# Tuning a minibinder against a CopY family regulator

The target was a CopY family transcriptional regulator from Chloroflexota.

Target sequence: MMNRKGRIVTAFRPHSEGLSKLFGSLESDIMDLVWQHEEATARDVFESLRDQGQRLSYGAVKTVLDRLVQKDVLQRHMENNQYLYRAPLSREEFTTSAVREIISSLVDSFGAPVYAQFFDQMQESDPDQIVRLTEMINAAEQKKRKTP

Starting binder sequence: SKLERLAERLLELVANAEISEKDRERLEKDIRDLMASMDSKSDAEIAFEILKLAFRFLEAVDRYHNQ

This is the structural model for those sequences.
């Protein structure tokens, strides 16, 4: 029997070699390093990954960094004749923004029915949670309108 | 399906987030349980469950960073 991943499920999961992360494995490692250093050159990132035991070329690292800049996940600026890369959002801010995009997608796809069912169930539980969820939904809608 | 992809995306975010291990284990389990039961639920029910899990995750993130 196959699971949703389309692979035969056994006692062993091949998770570490065929990861389906939000970022690819290298992108995630690079983001961790940039968040850790606040600002980093491509050389800084490459040497840190090599010191962690990864077998990567400098060119591969630079390609991924520049792709993250193209995606607006990272920014770069020239200083002292070399590029410095930085993450404009902290890890917490990035995570929160990504979750708000999920909430926004649900709101866009299921609008009134989702809200109606949600409020019916929540009226029997926790009024404070309803307020918090409404605020999060409103914040997600406001961000979507401000990022055309 | 779109809902399945959103649940998978939420699971990946939980796995990589700065949250307590207790919160991570609980959220990952509940998300995986939802994904395993999707065939027995309407789209509206699945969307609602994902919404609740997303807010629980945001609360877990907030707890971790505001201690």

All structures and outcomes here were computed rather than measured, so real binding may differ.

## 1. E12Q and A17E

With E12Q in the binder's first helix and A17E in the following loop, predicted binding was much weaker than for the starting design. E12 had rested against target K21 and hydrogen-bonded to the backbone of target L22, and glutamine did neither. E17 gained contacts with target R91 and T95, but binder D62 ended up near the similarly charged target E92. Either mutation could have caused the drop.

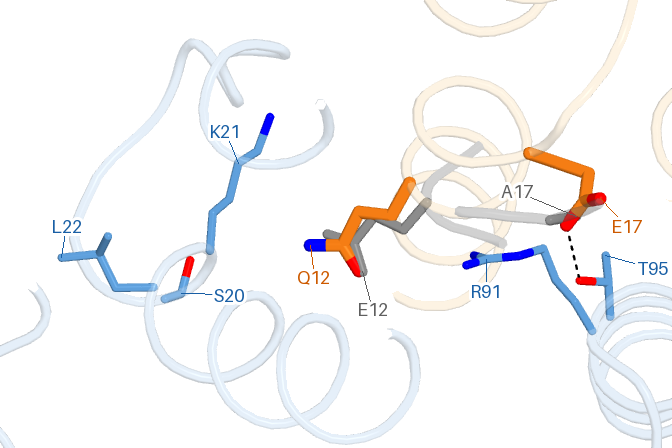
E12Q and A17E near target K21, L22, R91 and T95, with old side chains in gray, new ones in orange and target residues in blue. Throughout, dashed lines are the polar contacts of just the one model drawn; the discussion ignores those that don't recur across predictions.

## 2. M35Q and M38F

The helix 2 mutations M35Q and M38F left predicted affinity about the same. Neither position touched the target consistently before or after, which probably explains the tolerance. A salt bridge between binder R9 and target E101 disappeared at no apparent cost. The starting design remained the current lead.

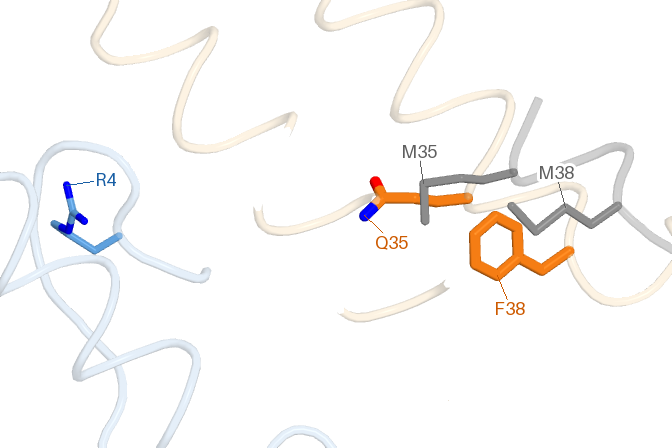
M35Q and M38F, shown with target R4.

## 3. D43P, L58A and E59H

Combining D43P, L58A and E59H in helix 3 was predicted to impair binding severely. The mutant could not be placed reliably, so its contacts are unknown. Previously, D43 had touched target F110, L58 had nestled against target T96, V99 and M136, and E59 had no regular partner. Alanine may have removed useful hydrophobic bulk, and proline may have disturbed the helix.

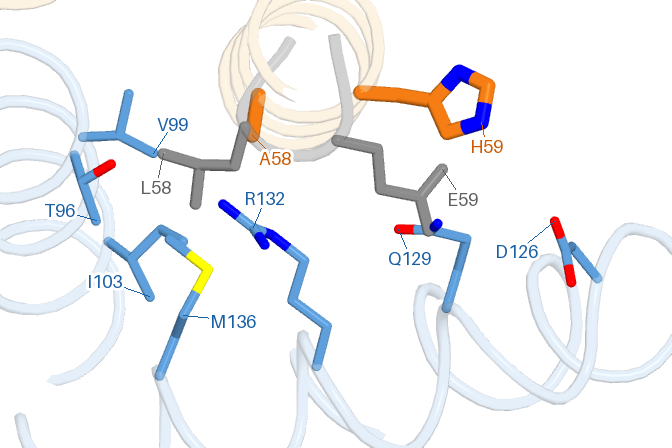
L58A and E59H with target T96, V99, R132 and M136.

## 4. L13V and A44Y

Predicted binding was essentially unchanged by L13V in helix 1 and A44Y in helix 3. The binder shifted, position 13 traded target L22 and A98 for T95, and the new tyrosine reached target V114. Binder A17 also settled against target T95, while binder R9 lost its salt bridge. Gains and losses may have cancelled, and neither mutation was kept.

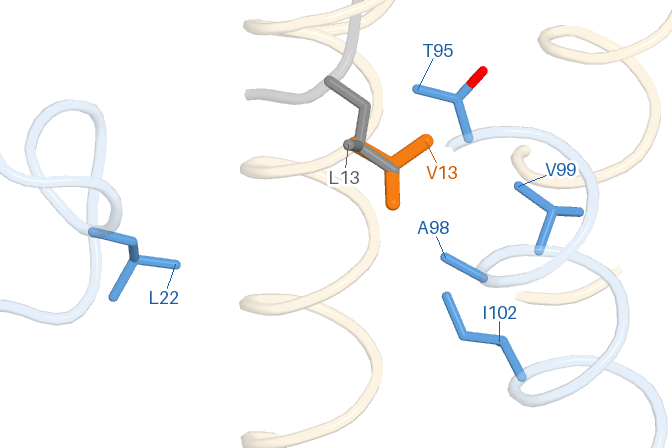
L13V among target L22, T95 and A98.

## 5. L3Y and E12K

The helix 1 pair L3Y and E12K made little difference to predicted affinity. Tyrosine preserved the leucine's contact with target F110 and added L106. Lysine gave up both of E12's interactions, with target K21 and L22. Since even a charge reversal was tolerated here, those interactions appeared dispensable.

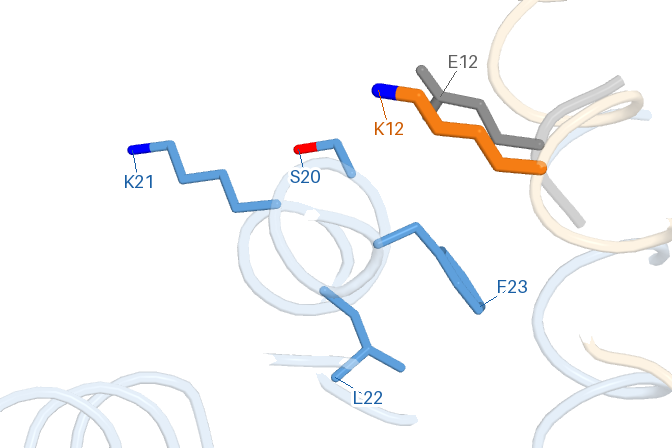
E12K beside target K21 and L22.

## 6. L3Y, L6M and E12Q

A mutant carrying L3Y, L6M and E12Q, all in helix 1, roughly matched the current lead in predicted binding. Y3 again met target L106 and F110. Where L6 had covered target I102, S105 and L106, methionine retained only L106, and Q12 merely grazed target L22 and F23. The tolerance of E12Q here makes A17E the likelier source of trouble in the first mutant.

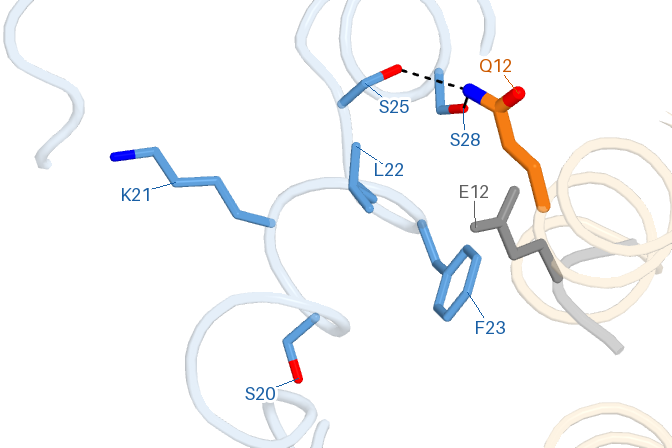
E12Q with target K21, L22 and F23.

## 7. A36W and F55E

With A36W in helix 2 and F55E in helix 3, predicted affinity was much higher, and this mutant became the current lead. F55 had lain against target L133 and M136. Glutamate kept both contacts while adding a salt bridge to target R132 and a hydrogen bond to target Q129. It plausibly suits this spot because its carbon stem can touch hydrophobic residues while its charged tip meets polar ones.

The binder also shifted, bringing its A44 against target F110 and F118 and its E45 against F118, while a few contacts, including binder L3 with F110, lapsed. Position 36 had no lasting target contact in either form, so F55E is the likelier contributor, although it was not tested alone.

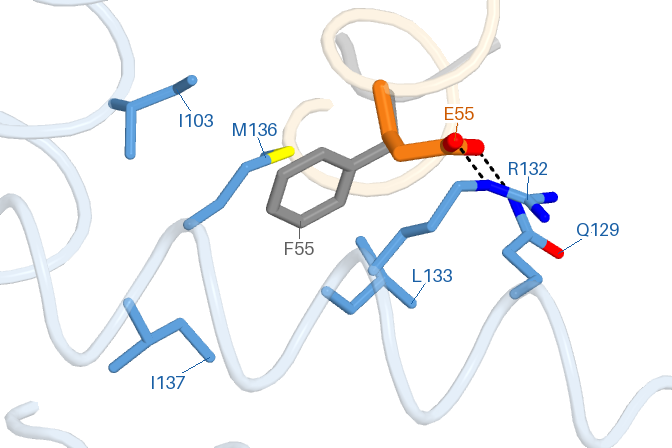
F55E among target Q129, R132, L133 and M136.

## 8. L6F, L10H and D43E

Predicted binding became far weaker with L6F and L10H in helix 1 and D43E in helix 3. F6 and E43 retained their predecessors' partners. L10, however, had sat against target I102, whereas histidine only brushed V99 and I102. A polar ring may be a poor match for that hydrophobic patch. The binder also moved, pulling its A44 and E45 off target F118.

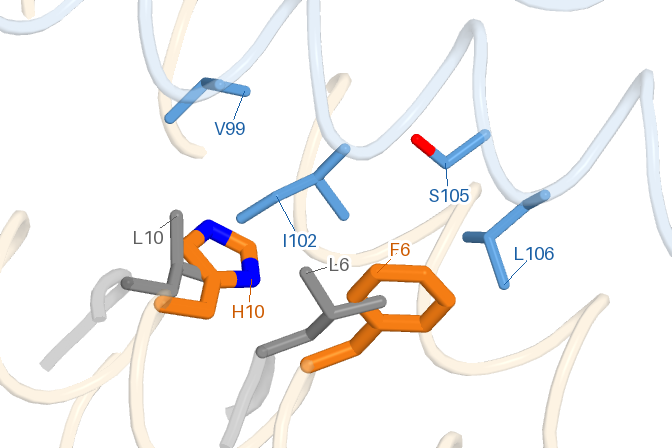
L6F and L10H facing target V99, I102, S105 and L106.

## 9. F48S and E59M

Two helix 3 mutations, F48S and E59M, gave a much lower predicted affinity. In the current lead, F48 was surrounded by target Y115, F118, F119, M122 and L133. The small, polar serine only skimmed target F118 and Q121, probably leaving that largely aromatic pocket unfilled. M59 still touched target R132 but could not form the glutamate's salt bridge, which may have added to the loss.

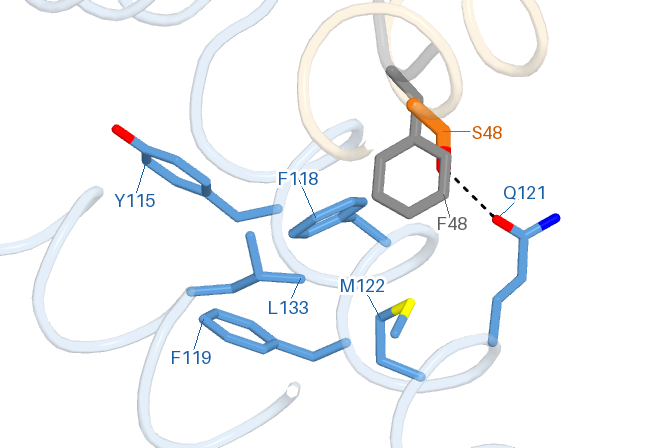
F48S with target Y115, F118, F119, M122 and L133.

## 10. W36T and L51R

Introducing W36T in helix 2 and L51R in helix 3 was predicted to impair binding greatly. Position 36 stayed out of contact. L51 had reached target I103, L106, Y115, L133, M136 and I137, and arginine held on to only L106, Y115 and L133. Binder A47 and F48 also lost target Y115. A likely explanation is the cost of putting a long, charged side chain in such hydrophobic surroundings.

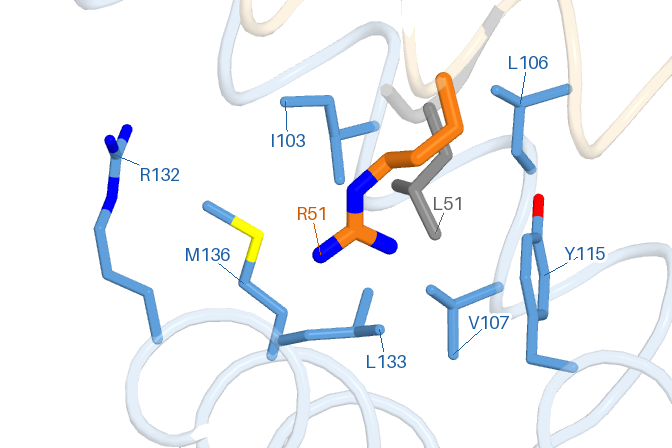
L51R amid target I103, L106, Y115, L133 and M136.

## 11. K2R and K29R

Predicted affinity held steady with K2R in helix 1 and K29R in helix 2, both of which preserve a positive charge. The hydrogen bond from position 2 moved from target S109 to S105, apparently an even exchange. Position 29 had no regular target partner either way, and the current lead stayed in place.

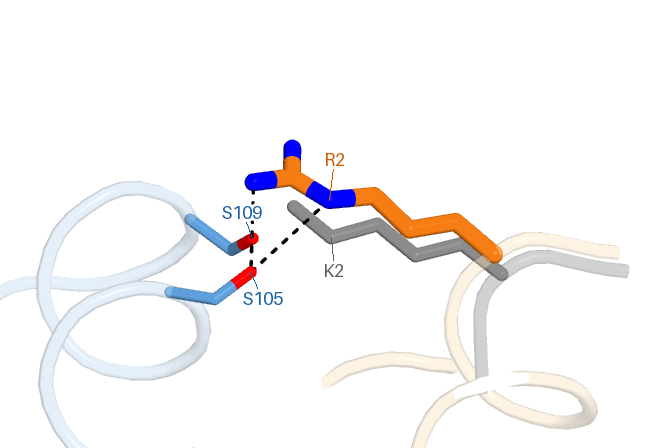
K2R beside target S105 and S109.

## 12. L11Y, N16L and E59D

Together, L11Y and N16L in helix 1 and E59D in helix 3 were predicted to improve binding, and all three were carried into the current lead. N16 had hydrogen-bonded to target K21. Leucine instead settled among target F23, W35, F94 and T95, a mostly aromatic patch suited to a nonpolar side chain, and its backbone hydrogen-bonded to target R91. Y11 reached target F12, which L11 had not engaged.

The shorter D59 lost the salt bridge to target R132, so that link seemed nonessential. As the binder shifted, its L13, L58 and V61 gained target T95, R100 and T96, respectively. The benefit cannot be assigned to any one mutation.

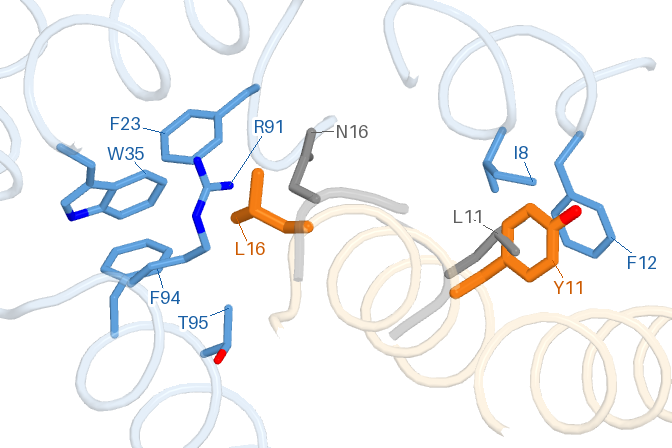
N16L and L11Y with target F12, F23, W35, R91, F94 and T95.

## 13. L6M and R56K

L6M in helix 1 and R56K in helix 3 produced no clear change in predicted binding and were not retained. Methionine, similarly hydrophobic, covered target I102, S105 and L106 as leucine had. K56 made fuller contact with target Q129, perhaps offsetting the loss of binder K2's hydrogen bond to target S105 and binder L10's contact with target I102.

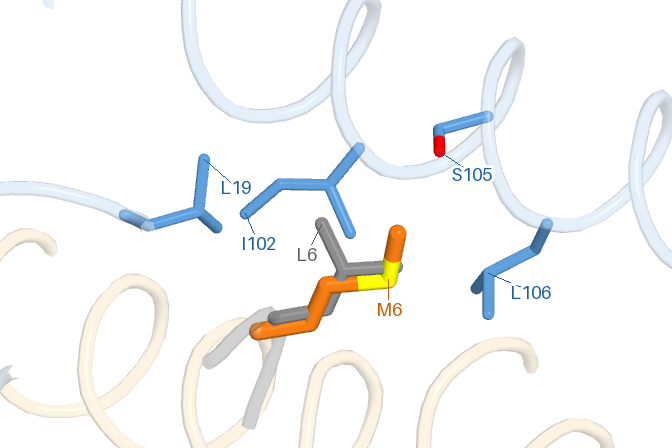
L6M next to target I102, S105 and L106.

## 14. E12L and L13W

Predicted affinity was far lower after the neighboring helix 1 mutations E12L and L13W. No trustworthy binding arrangement emerged, leaving only the old contacts as clues. E12 had hydrogen-bonded to the target's L22 backbone, and L13 had fitted between target L22, T95, A98 and V99. Because position 12 had tolerated other replacements, an oversized tryptophan at 13 is the more plausible cause.

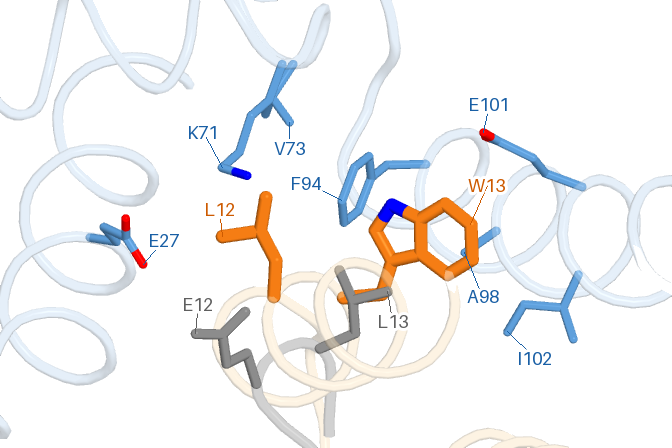
L13W and E12L, shown with target F94, A98, E101 and I102.

## 15. L10V, A17Q and F48L

The mutant with L10V in helix 1, A17Q in the loop and F48L in helix 3 showed much weaker predicted binding. Valine lost target V99 and scarcely reached I102, while Q17 hydrogen-bonded to target T95, where alanine had rested. L48 touched target F118 and Q121 but lost the rest of the phenylalanine's pocket. Hydrophobic character alone may be insufficient at 10 and 48, where size and shape also seem to matter.

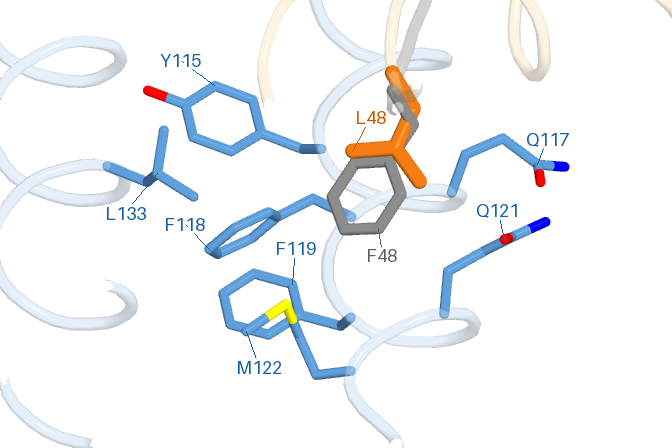
F48L with target Y115, F118, F119, Q121, M122 and L133.

## 16. A17T, I31W and K52N

A17T in the loop, I31W in helix 2 and K52N in helix 3 sharply lowered predicted affinity. T17 stayed against target T95, and W31 made only glancing contact with target P14. K52 had stretched along target M122 and L133, with a backbone hydrogen bond to Q129, whereas asparagine hardly reached Q129 and L133. Losing lysine's long carbon chain may have loosened this region, since binder F48 and L51 also shed contacts as the binder moved.

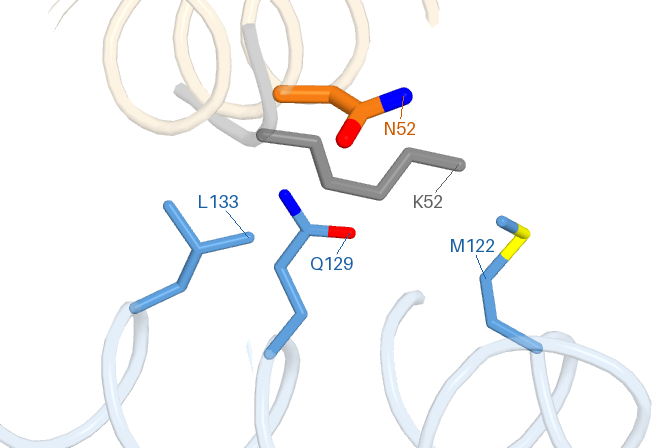
K52N near target M122, Q129 and L133.

## 17. K2E, L51E and V61I

Predicted binding was weaker with K2E in helix 1 plus L51E and V61I in helix 3. Position 2 lost its hydrogen bonds to target S105 and S109, and position 61 moved from target E92 and T96 to T95. E51 found a hydrogen bond to target Q129 but kept only L106 and L133 of the leucine's hydrophobic partners. As with arginine, a charge seemed poorly suited to position 51.

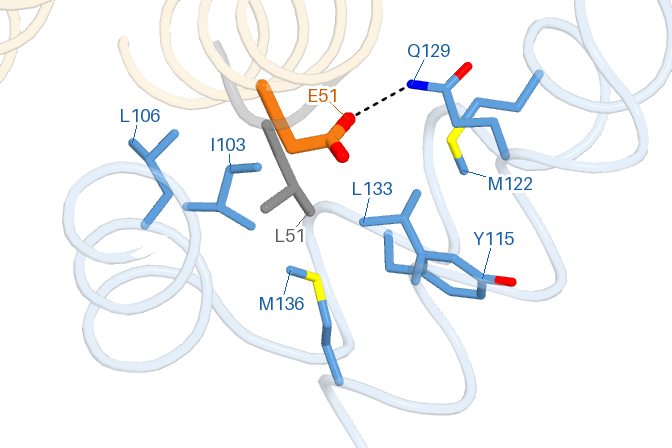
L51E with target L106, Y115, Q129 and L133.

## 18. Y11L and F57L

Making Y11L in helix 1 and F57L in helix 3 left predicted affinity roughly level, and the current lead was unchanged. Position 11 lost target F12, while L57 kept target V99 but let go of T95. Neither ring appeared essential. This suggests that the gain in mutant 12 owed more to its other mutations, most plausibly N16L.

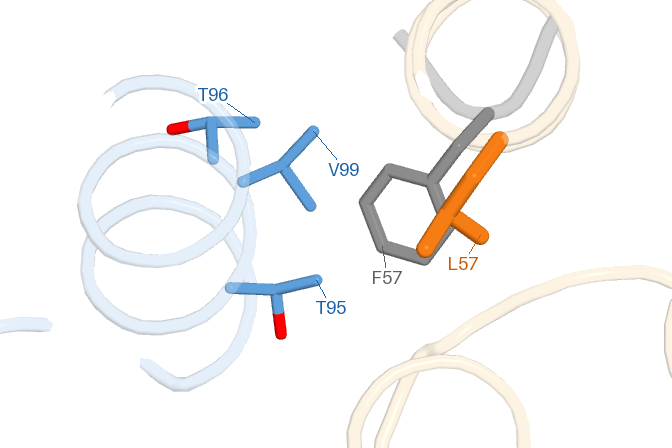
F57L beside target T95, T96 and V99.

## 19. L3W, D43L and E55Q

L3W in helix 1, joined by D43L and E55Q in helix 3, was predicted to impair binding heavily. Tryptophan made fuller contact with target L106 and reached F110, while position 43 still only grazed F110. Glutamine resembles glutamate in shape but lacks its charge, and Q55 lost both the salt bridge to target R132 and the hydrogen bond to target Q129. Binder A44 also slipped off target F110 and F118. Alongside mutant 7, this points to a role for the negative charge at 55.

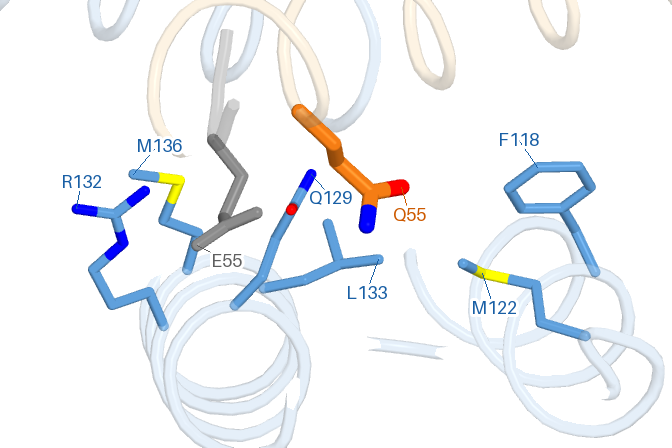
E55Q among target Q129, R132, L133 and M136.

## What this target wants from a binder

The best design was mutant 12, carrying L11Y, N16L, A36W, F55E and E59D. Its interface was modelled with confidence, and its predicted binding was much stronger than that of the starting design.

Final binder sequence: SKLERLAERLYELVALAEISEKDRERLEKDIRDLMWSMDSKSDAEIAFEILKLAERFLDAVDRYHNQ

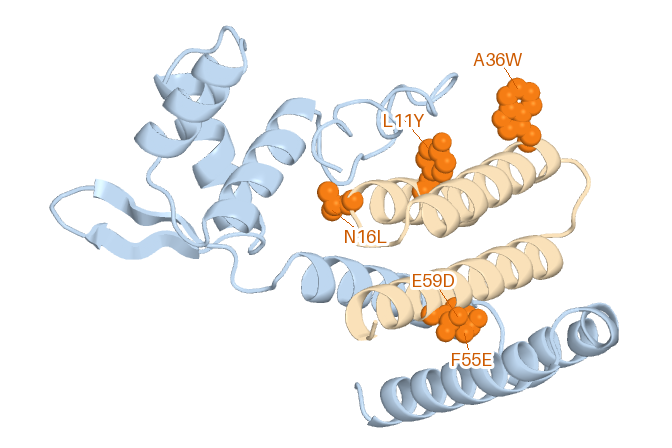
The final complex, with the target in pale blue, the binder in pale orange and side chains that differ from the start as orange spheres.

The predictions favor a binder that lays helices 1 and 3 across the target's hydrophobic surface, although individual roles are inferred because mutations always came in groups. On helix 3, they favor phenylalanine at 48 for the pocket around target Y115, F118 and F119, and leucine at 51 for the patch around target I103, L106 and L133. Beside these, they favor a long side chain such as lysine at 52 and glutamate at 55 to pair with target R132 and Q129.

On helix 1, the preference is for leucines: at 10 against target V99 and I102, at 13 between target L22 and A98, and at 16 among target F23, W35 and F94. Binder positions 3, 6, 11, 12 and 57 accepted some substitutions with little predicted change, as did 29, 35 and 38 in helix 2.

The models argue against shrinking binder residues 48 or 52, charging 51, neutralizing 55, or placing a polar or smaller residue at 10 or a very bulky one at 13. Keeping A17 and L58 also looks prudent, since every mutant that replaced either had much lower predicted affinity.